Designing a minibinder against Lipoprotein

Target Lipoprotein sequence: MKKVAILSALLALTGCAQIDNYNEVVKHPAPAELVGYWQSAGPQSKLVSPEAIASLVVTPAGDTLDCRQWQRVIALPGKLTLRGDDFYNVTQKVEVYSVERDGALLEYAGMMLKRVDRPTAECAEVLAKSPLPTPLP

Starting binder sequence: GPERELTEEEFEKYASIFEKAYEKRKNGAAYQLEGRPSIFFSFVASIVELKNISLKEAFREYLRQ

All structures and binding effects described here are computed, and would need experiments to confirm them.

Step 1. Is the design a worse binder after R25T and S46V than it is at the start? Prediction: Yes, it binds worse. The binder trades Arg25 in helix 1 for a short, neutral threonine and Ser46 in helix 2 for a nonpolar valine. Neither version can be placed reliably on the target, so contacts cannot explain the drop. The starting design remains the current lead.

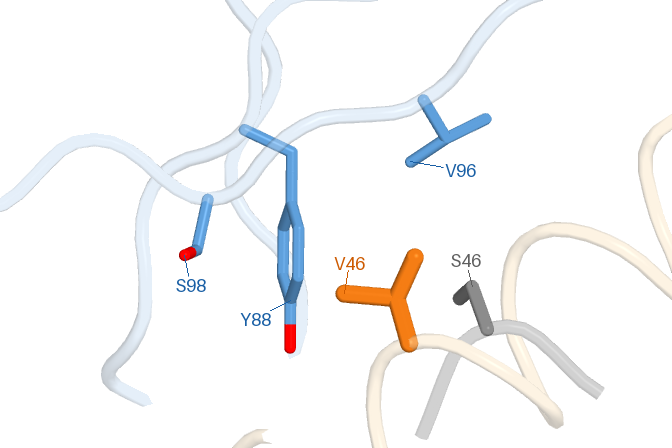
S46V near target Tyr88, Val96 and Ser98, with the old binder laid onto the new pose, the old side chain in gray, the new one in orange and target residues in blue. Only one of the repeated predictions is pictured each time, with dashes for its possible hydrogen bonds; the text follows the consensus of the predictions, so the two can differ.

Step 2. What verdict would you give Q32M and S42Q for binding the target? Prediction: Unfavourable; binding goes down. Binder loop residue Gln32 becomes nonpolar, while Ser42 in helix 2 gives way to a longer polar side chain. There is still no dependable model of the complex to suggest a cause, and both substitutions are dropped.

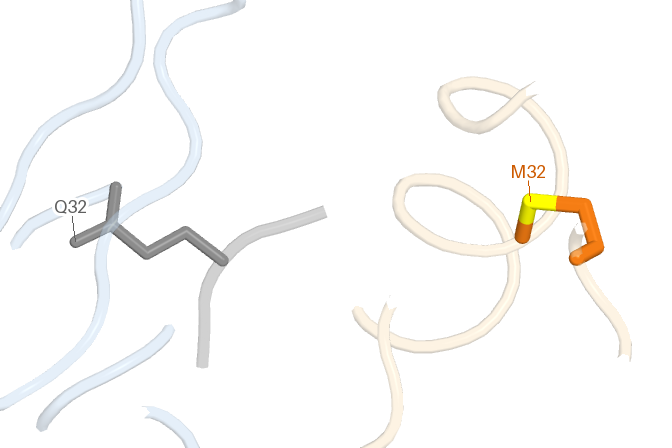
Q32M, with the old binder laid onto the new pose and no target residue close enough to draw.

Step 3. Do R36E and L50E render the binder less effective at binding the target? Prediction: No, far more effective. The binder now takes up a well-defined position, with both new helix 2 glutamates at the interface. Glu36 hydrogen-bonds to target Ser45 and rests against it and Leu47, while Glu50 forms a salt bridge with target Arg72. The added negative charge plausibly suits a surface bearing Lys46 and Arg72, though neither substitution can be credited alone. This design becomes the current lead.

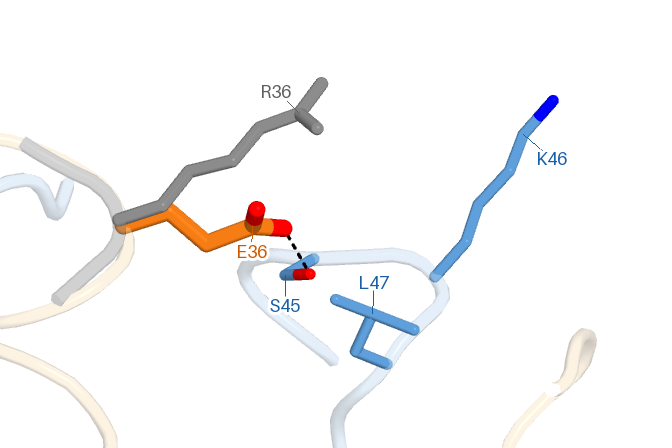
R36E beside target Ser45, Lys46 and Leu47.

Step 4. Is the design a worse binder after P37N and F40A than the current lead is? Prediction: No, it binds better. In binder helix 2, Pro37 has no lasting target contact, and its replacement only grazes target Leu47. Binder Phe40 lies against target Leu47 and Val48, whereas Ala40 reaches just Leu47. The binder shifts: its Pro2 and Glu3 lose their contacts, its Leu6 and Glu10 engage target Lys46, and its Tyr14 meets Leu47. Removing a bulky ring, a rigid proline or both may allow this new seating. Both substitutions are carried forward.

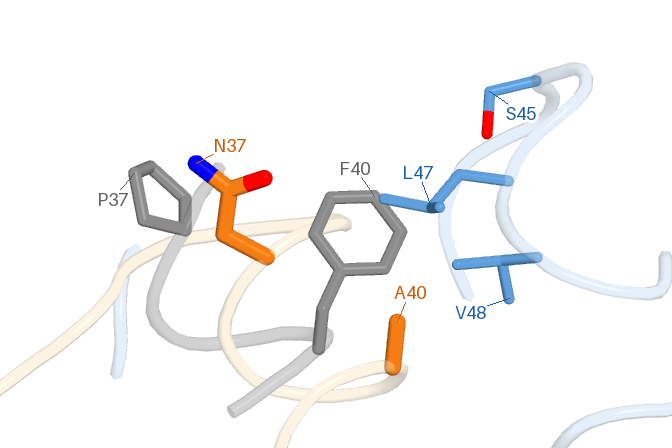
F40A and P37N near target Ser45, Leu47 and Val48.

Step 5. What verdict would you give S38W and S42L? Prediction: Unfavourable; binding goes down sharply. In the current lead, Ser38 and Ser42 of helix 2 both hydrogen-bond to target Arg68. With tryptophan and leucine there, the binder no longer has a reliable placement. Large hydrophobic groups probably fit poorly where small hydroxyls approach the arginine, but either substitution could be responsible. The serines stay.

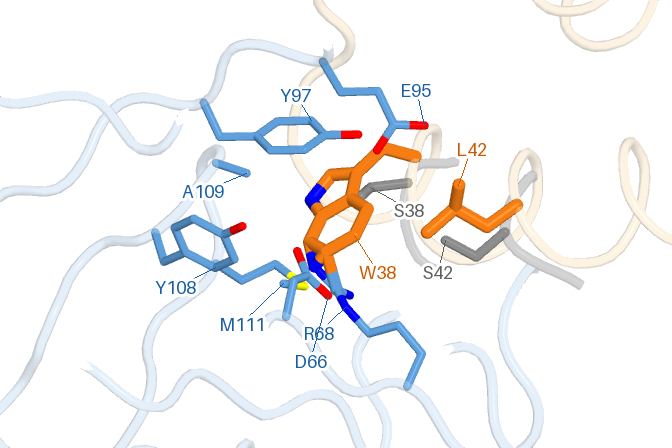
S38W and S42L among target Asp66, Arg68, Glu95, Tyr97, Tyr108, Ala109 and Met111.

Step 6. Does Q32S render the binder less effective? Prediction: No, more effective. Gln32 in the binder's loop leans on target Tyr97, whereas Ser32 hydrogen-bonds to the backbone of target Val96. Binder Ala30 also gains contact with target Cys16. The short polar side chain seems to help the loop settle against the target strand, and Q32S joins the current lead.

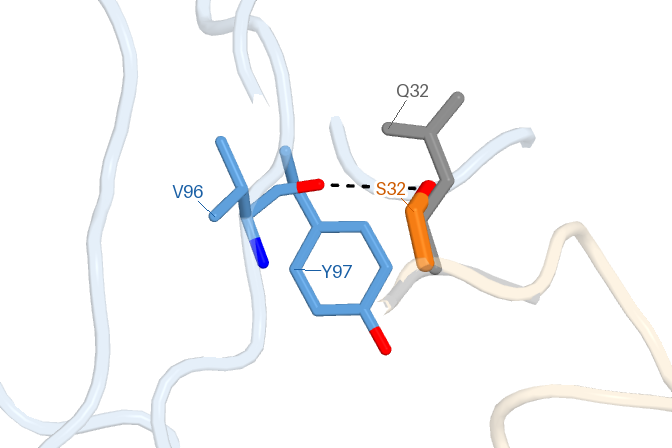
Q32S beside target Val96 and Tyr97.

Step 7. Is the design a worse binder after P2E and A29Q than the current lead is? Prediction: No, it binds about the same. Both positions lie in binder loops. Position 2 makes no persistent contact in either form, and position 29 only brushes target Lys93 and Val94 before and after. Binder Ala30 loses touch with target Cys16 and Ile19 at no evident cost. The current lead is unchanged.

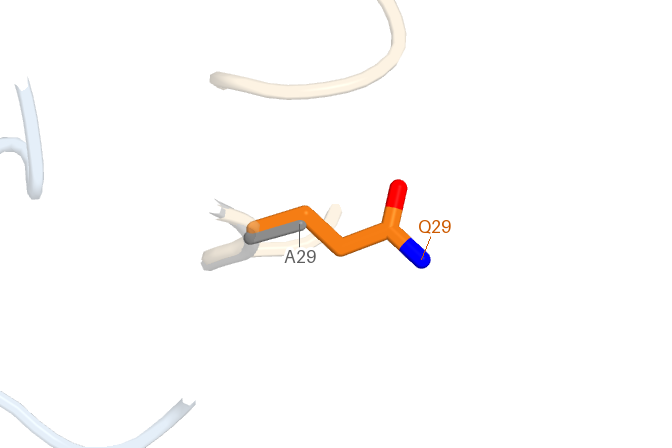
A29Q, with no target residue near enough to be shown.

Step 8. What verdict would you give S42D? Prediction: Unfavourable; binding goes down. Binder Ser42's hydrogen bond to target Arg68 becomes a salt bridge, but the new carboxylate also sits close to target Asp66 and Glu95. Repulsion from these acidic neighbours may outweigh the attraction, since a charge has to suit its whole surroundings. Ser42 is retained.

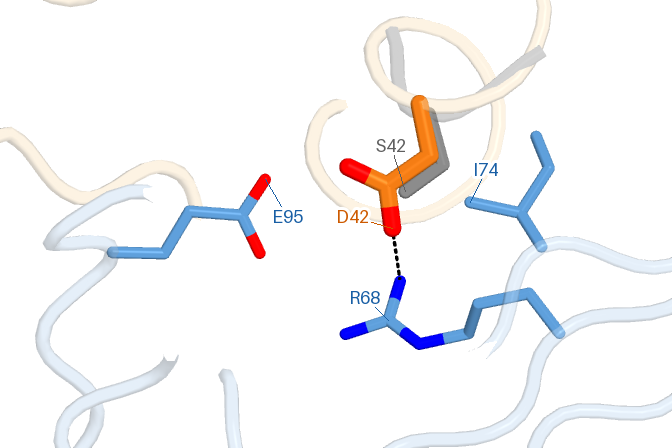
S42D near target Arg68, Ile74 and Glu95.

Step 9. Do S42I and Y62V render the binder less effective? Prediction: Yes, less effective. Binder Ile42 presses against target Arg68 and Ile74 but cannot make serine's hydrogen bond. In helix 3, binder Tyr62 hydrogen-bonds to the backbone of target Leu47 and lies against Trp70, whereas Val62 scarcely reaches Leu47 and Val48. Binder Glu34 also moves from target Gly110 to Ser98. With hydrogen bonds lost at both substituted sites, this step cannot apportion the cost. Neither substitution is kept.

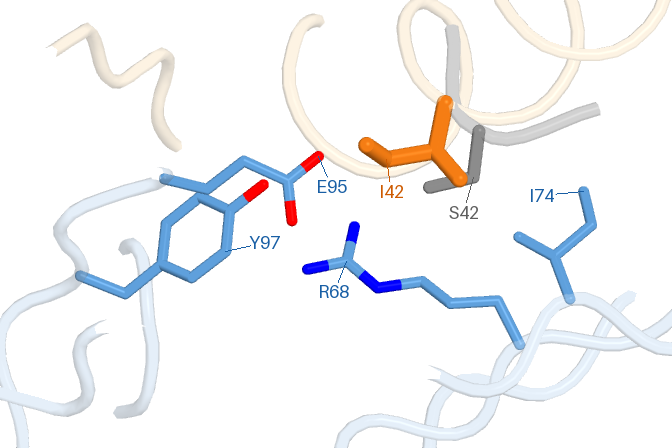
S42I near target Arg68, Ile74, Glu95 and Tyr97.

Step 10. Is the design a worse binder after R25L and A40I than the current lead is? Prediction: Yes, it binds worse. Binder Leu25 still touches target Lys93 and removes the positive charge beside it, but gives up Arg25's salt bridge with target Glu95. Binder Ile40 reaches target Val48 as well as Leu47, while binder Arg4, Leu6 and Glu10 lose their hold on target Lys46. The lost salt bridges may matter more than the added nonpolar contact, though the two substitutions are not separated. Both are set aside.

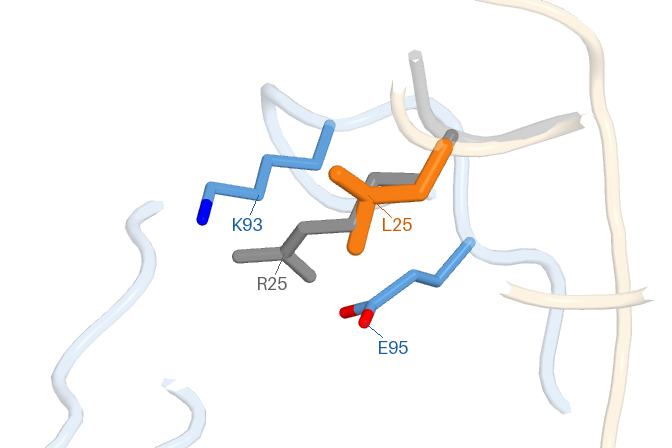
R25L beside target Lys93 and Glu95.

Step 11. What verdict would you give S42F? Prediction: Unfavourable; binding goes down a long way. Binder Phe42 touches target Asp66, Arg68, Ile74, Leu76 and Glu95, but the hydrogen bond to Arg68 is gone. The ring probably crowds the site and shields charged groups from water without offering them a polar partner, so broader contact need not be useful contact. The current lead keeps its serine.

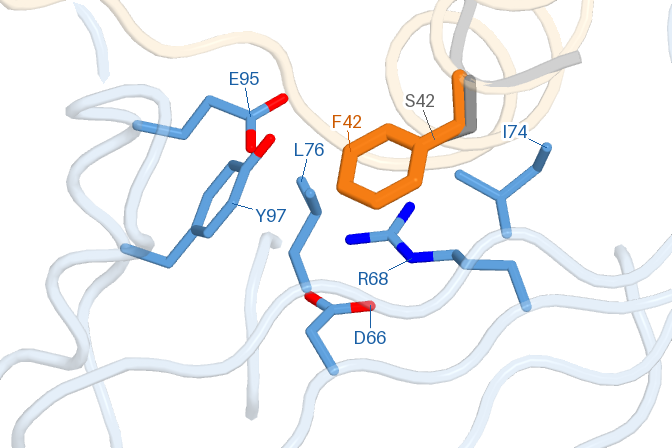
S42F among target Asp66, Arg68, Ile74, Leu76, Glu95 and Tyr97.

Step 12. Does Y62I render the binder less effective? Prediction: No; about equally effective. Binder Ile62 only skims target Leu47 and Val48, giving up tyrosine's hydrogen bond and its contact with Trp70. Among other small shifts, binder Glu36 engages target Ser45 more fully, which may compensate. Tyr62 appears replaceable, hinting that S42I is the costlier substitution in step 9. The current lead stands.

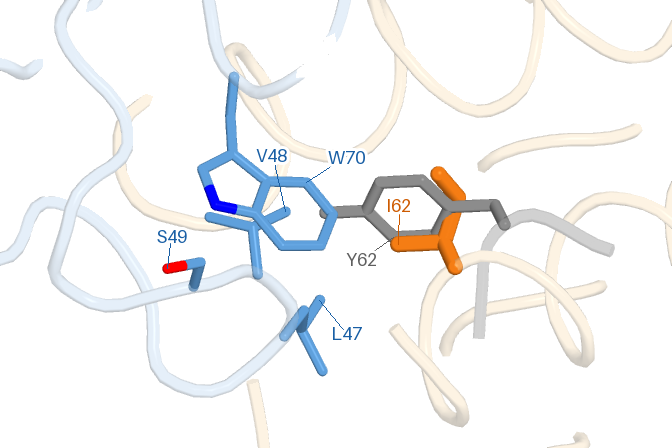
Y62I near target Leu47, Val48, Ser49 and Trp70.

Step 13. Is the design a worse binder after E50D and F59L than the current lead is? Prediction: No, it binds about the same. Binder Asp50 preserves the salt bridge with target Arg72, suggesting that charge matters more than length here. In helix 3, Leu59 lacks Phe59's contact with target Leu47, and binder Ser32 loses its hydrogen bond to target Val96, so that bond may not be the whole explanation for step 6. Neither substitution is adopted.

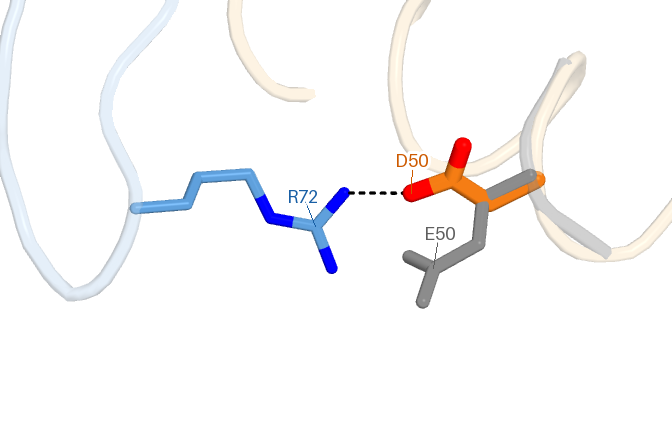
E50D beside target Arg72.

Step 14. What verdict would you give Y31M? Prediction: Neutral; binding is roughly flat. As tyrosine or methionine, this binder loop residue pairs its backbone with those of target Val94 and Val96 and rests against Glu95. Main-chain hydrogen bonds need no aromatic ring, which likely explains the tolerance. Elsewhere, binder Glu49 gains a salt bridge with target Lys93 and binder Ala30 slips away from Cys16 and Ile19. Tyr31 stays.

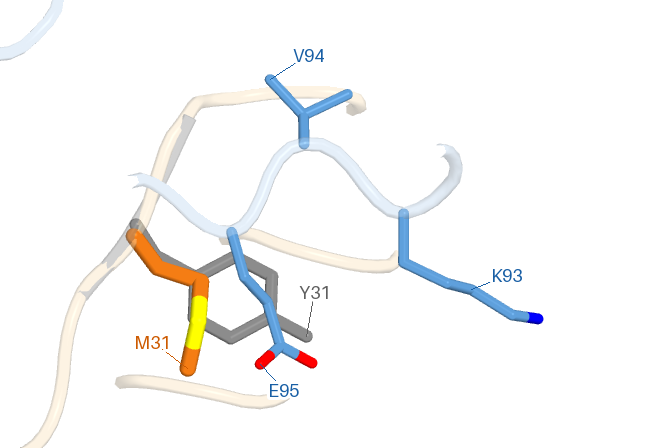
Y31M alongside target Lys93, Val94 and Glu95.

Step 15. Do L6F and E10D render the binder less effective? Prediction: No; about equally effective. In the binder's opening loop, Phe6 keeps leucine's contact with target Lys46 and adds Leu47. In helix 1, Asp10 keeps glutamate's salt bridge with Lys46. Binder Ala30 again leaves target Cys16 and Ile19, but each substitution seems to do its predecessor's job. Neither is carried forward.

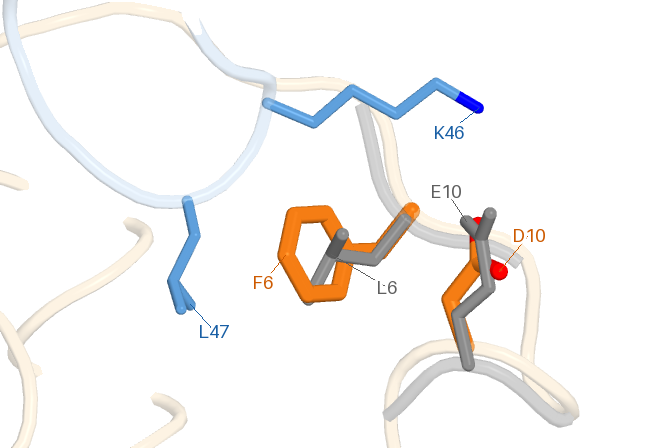
L6F and E10D beside target Lys46 and Leu47.

Step 16. Is the design a worse binder after R25T and Y62F than the current lead is? Prediction: Yes, it binds far worse. Binder Thr25 loses both arginine's salt bridge with target Glu95 and its contact with Lys93, and binder Tyr31 loses its backbone bond to target Val94. Binder Phe62 still meets target Trp70 but lacks the hydroxyl that bonds to Leu47. Since Y62I sheds that bond with little effect, R25T is the likelier cause, though it is not tested alone. Both are discarded.

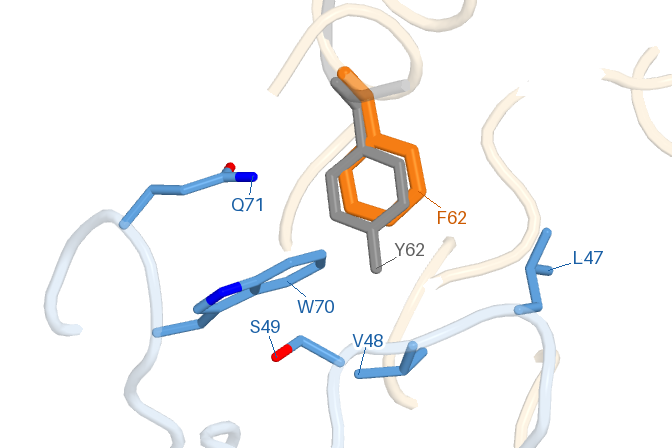
Y62F near target Leu47, Val48, Ser49, Trp70 and Gln71.

Step 17. What verdict would you give S42V? Prediction: Unfavourable; binding goes down. Binder Val42 sits against target Arg68 and Ile74 without serine's hydrogen bond, and nearby binder Ser38 loses its bond to target Tyr97. Even a modest nonpolar group appears to disturb this polar network. Ser42 remains.

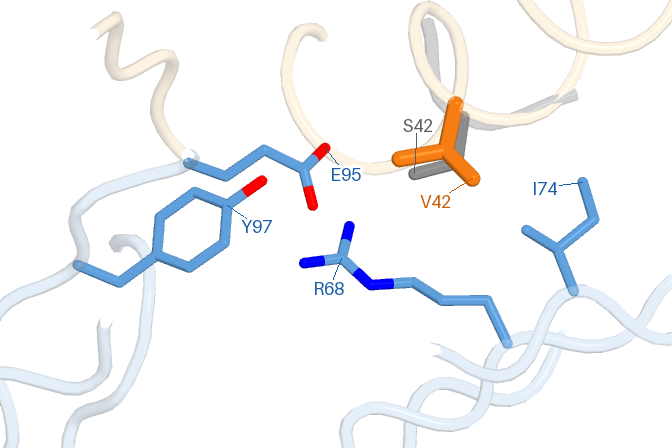
S42V near target Arg68, Ile74, Glu95 and Tyr97.

Step 18. Do G28I and S38E render the binder less effective? Prediction: Yes, far less effective. Binder loop residue Gly28 lightly touches target Asp20 and Val94, while Ile28 has no stable contact. Binder Glu38 replaces serine's hydrogen bonds to target Arg68, including one involving the backbone, with a salt bridge, and still bonds to Tyr97. Glutamate may be too long for this spot, or the loop may need glycine's flexibility; the contacts do not settle which. Neither substitution is kept.

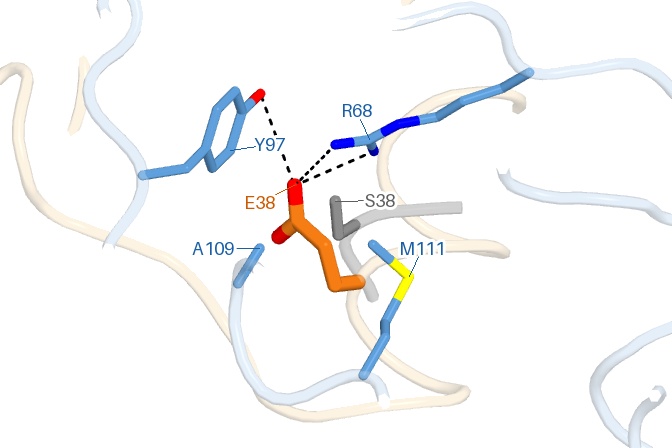
S38E among target Arg68, Tyr97, Ala109 and Met111.

The best design of the series carries Q32S, R36E, P37N, F40A and L50E. It has a confidently modelled interface and is predicted to bind far better than the starting design.

Final binder sequence: GPERELTEEEFEKYASIFEKAYEKRKNGAAYSLEGENSIAFSFVASIVEEKNISLKEAFREYLRQ

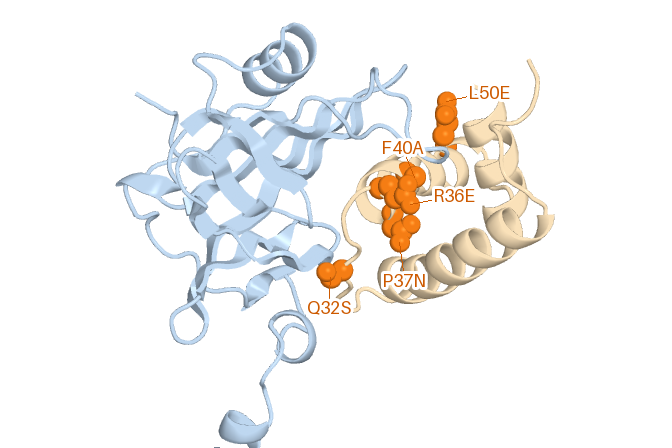
The whole final complex, with the target in pale blue, the binder in pale orange and the side chains that differ from the start as orange spheres.

What does this target want from a binder? The predictions favour a helix 2 with small polar side chains, Ser38 and Ser42, facing target Arg68. Around them, binder Ile39 and Phe43 supply nonpolar contact in the model, although neither is varied. Acidic residues at binder positions 36 and 50 are favoured as a pair, meeting target Ser45 and Arg72, and either acid appears to serve at 50. Asn37 together with a small Ala40 is preferred beside target Leu47.

Along the target strand from Val94 to Tyr97, the predictions favour binder Arg25 paired with Glu95, backbone hydrogen bonds from position 31 and a short serine at 32. Binder positions 6, 10, 31, 59 and 62 touch the target but accept some changes of side chain with little predicted effect.

The clearest thing to avoid is replacing binder Ser42: aspartate and valine each lower predicted binding, and phenylalanine lowers it greatly. Designs that enlarge Ser38, Gly28 or Ala40, or remove Arg25, are also predicted to bind worse, though that evidence comes only from paired substitutions.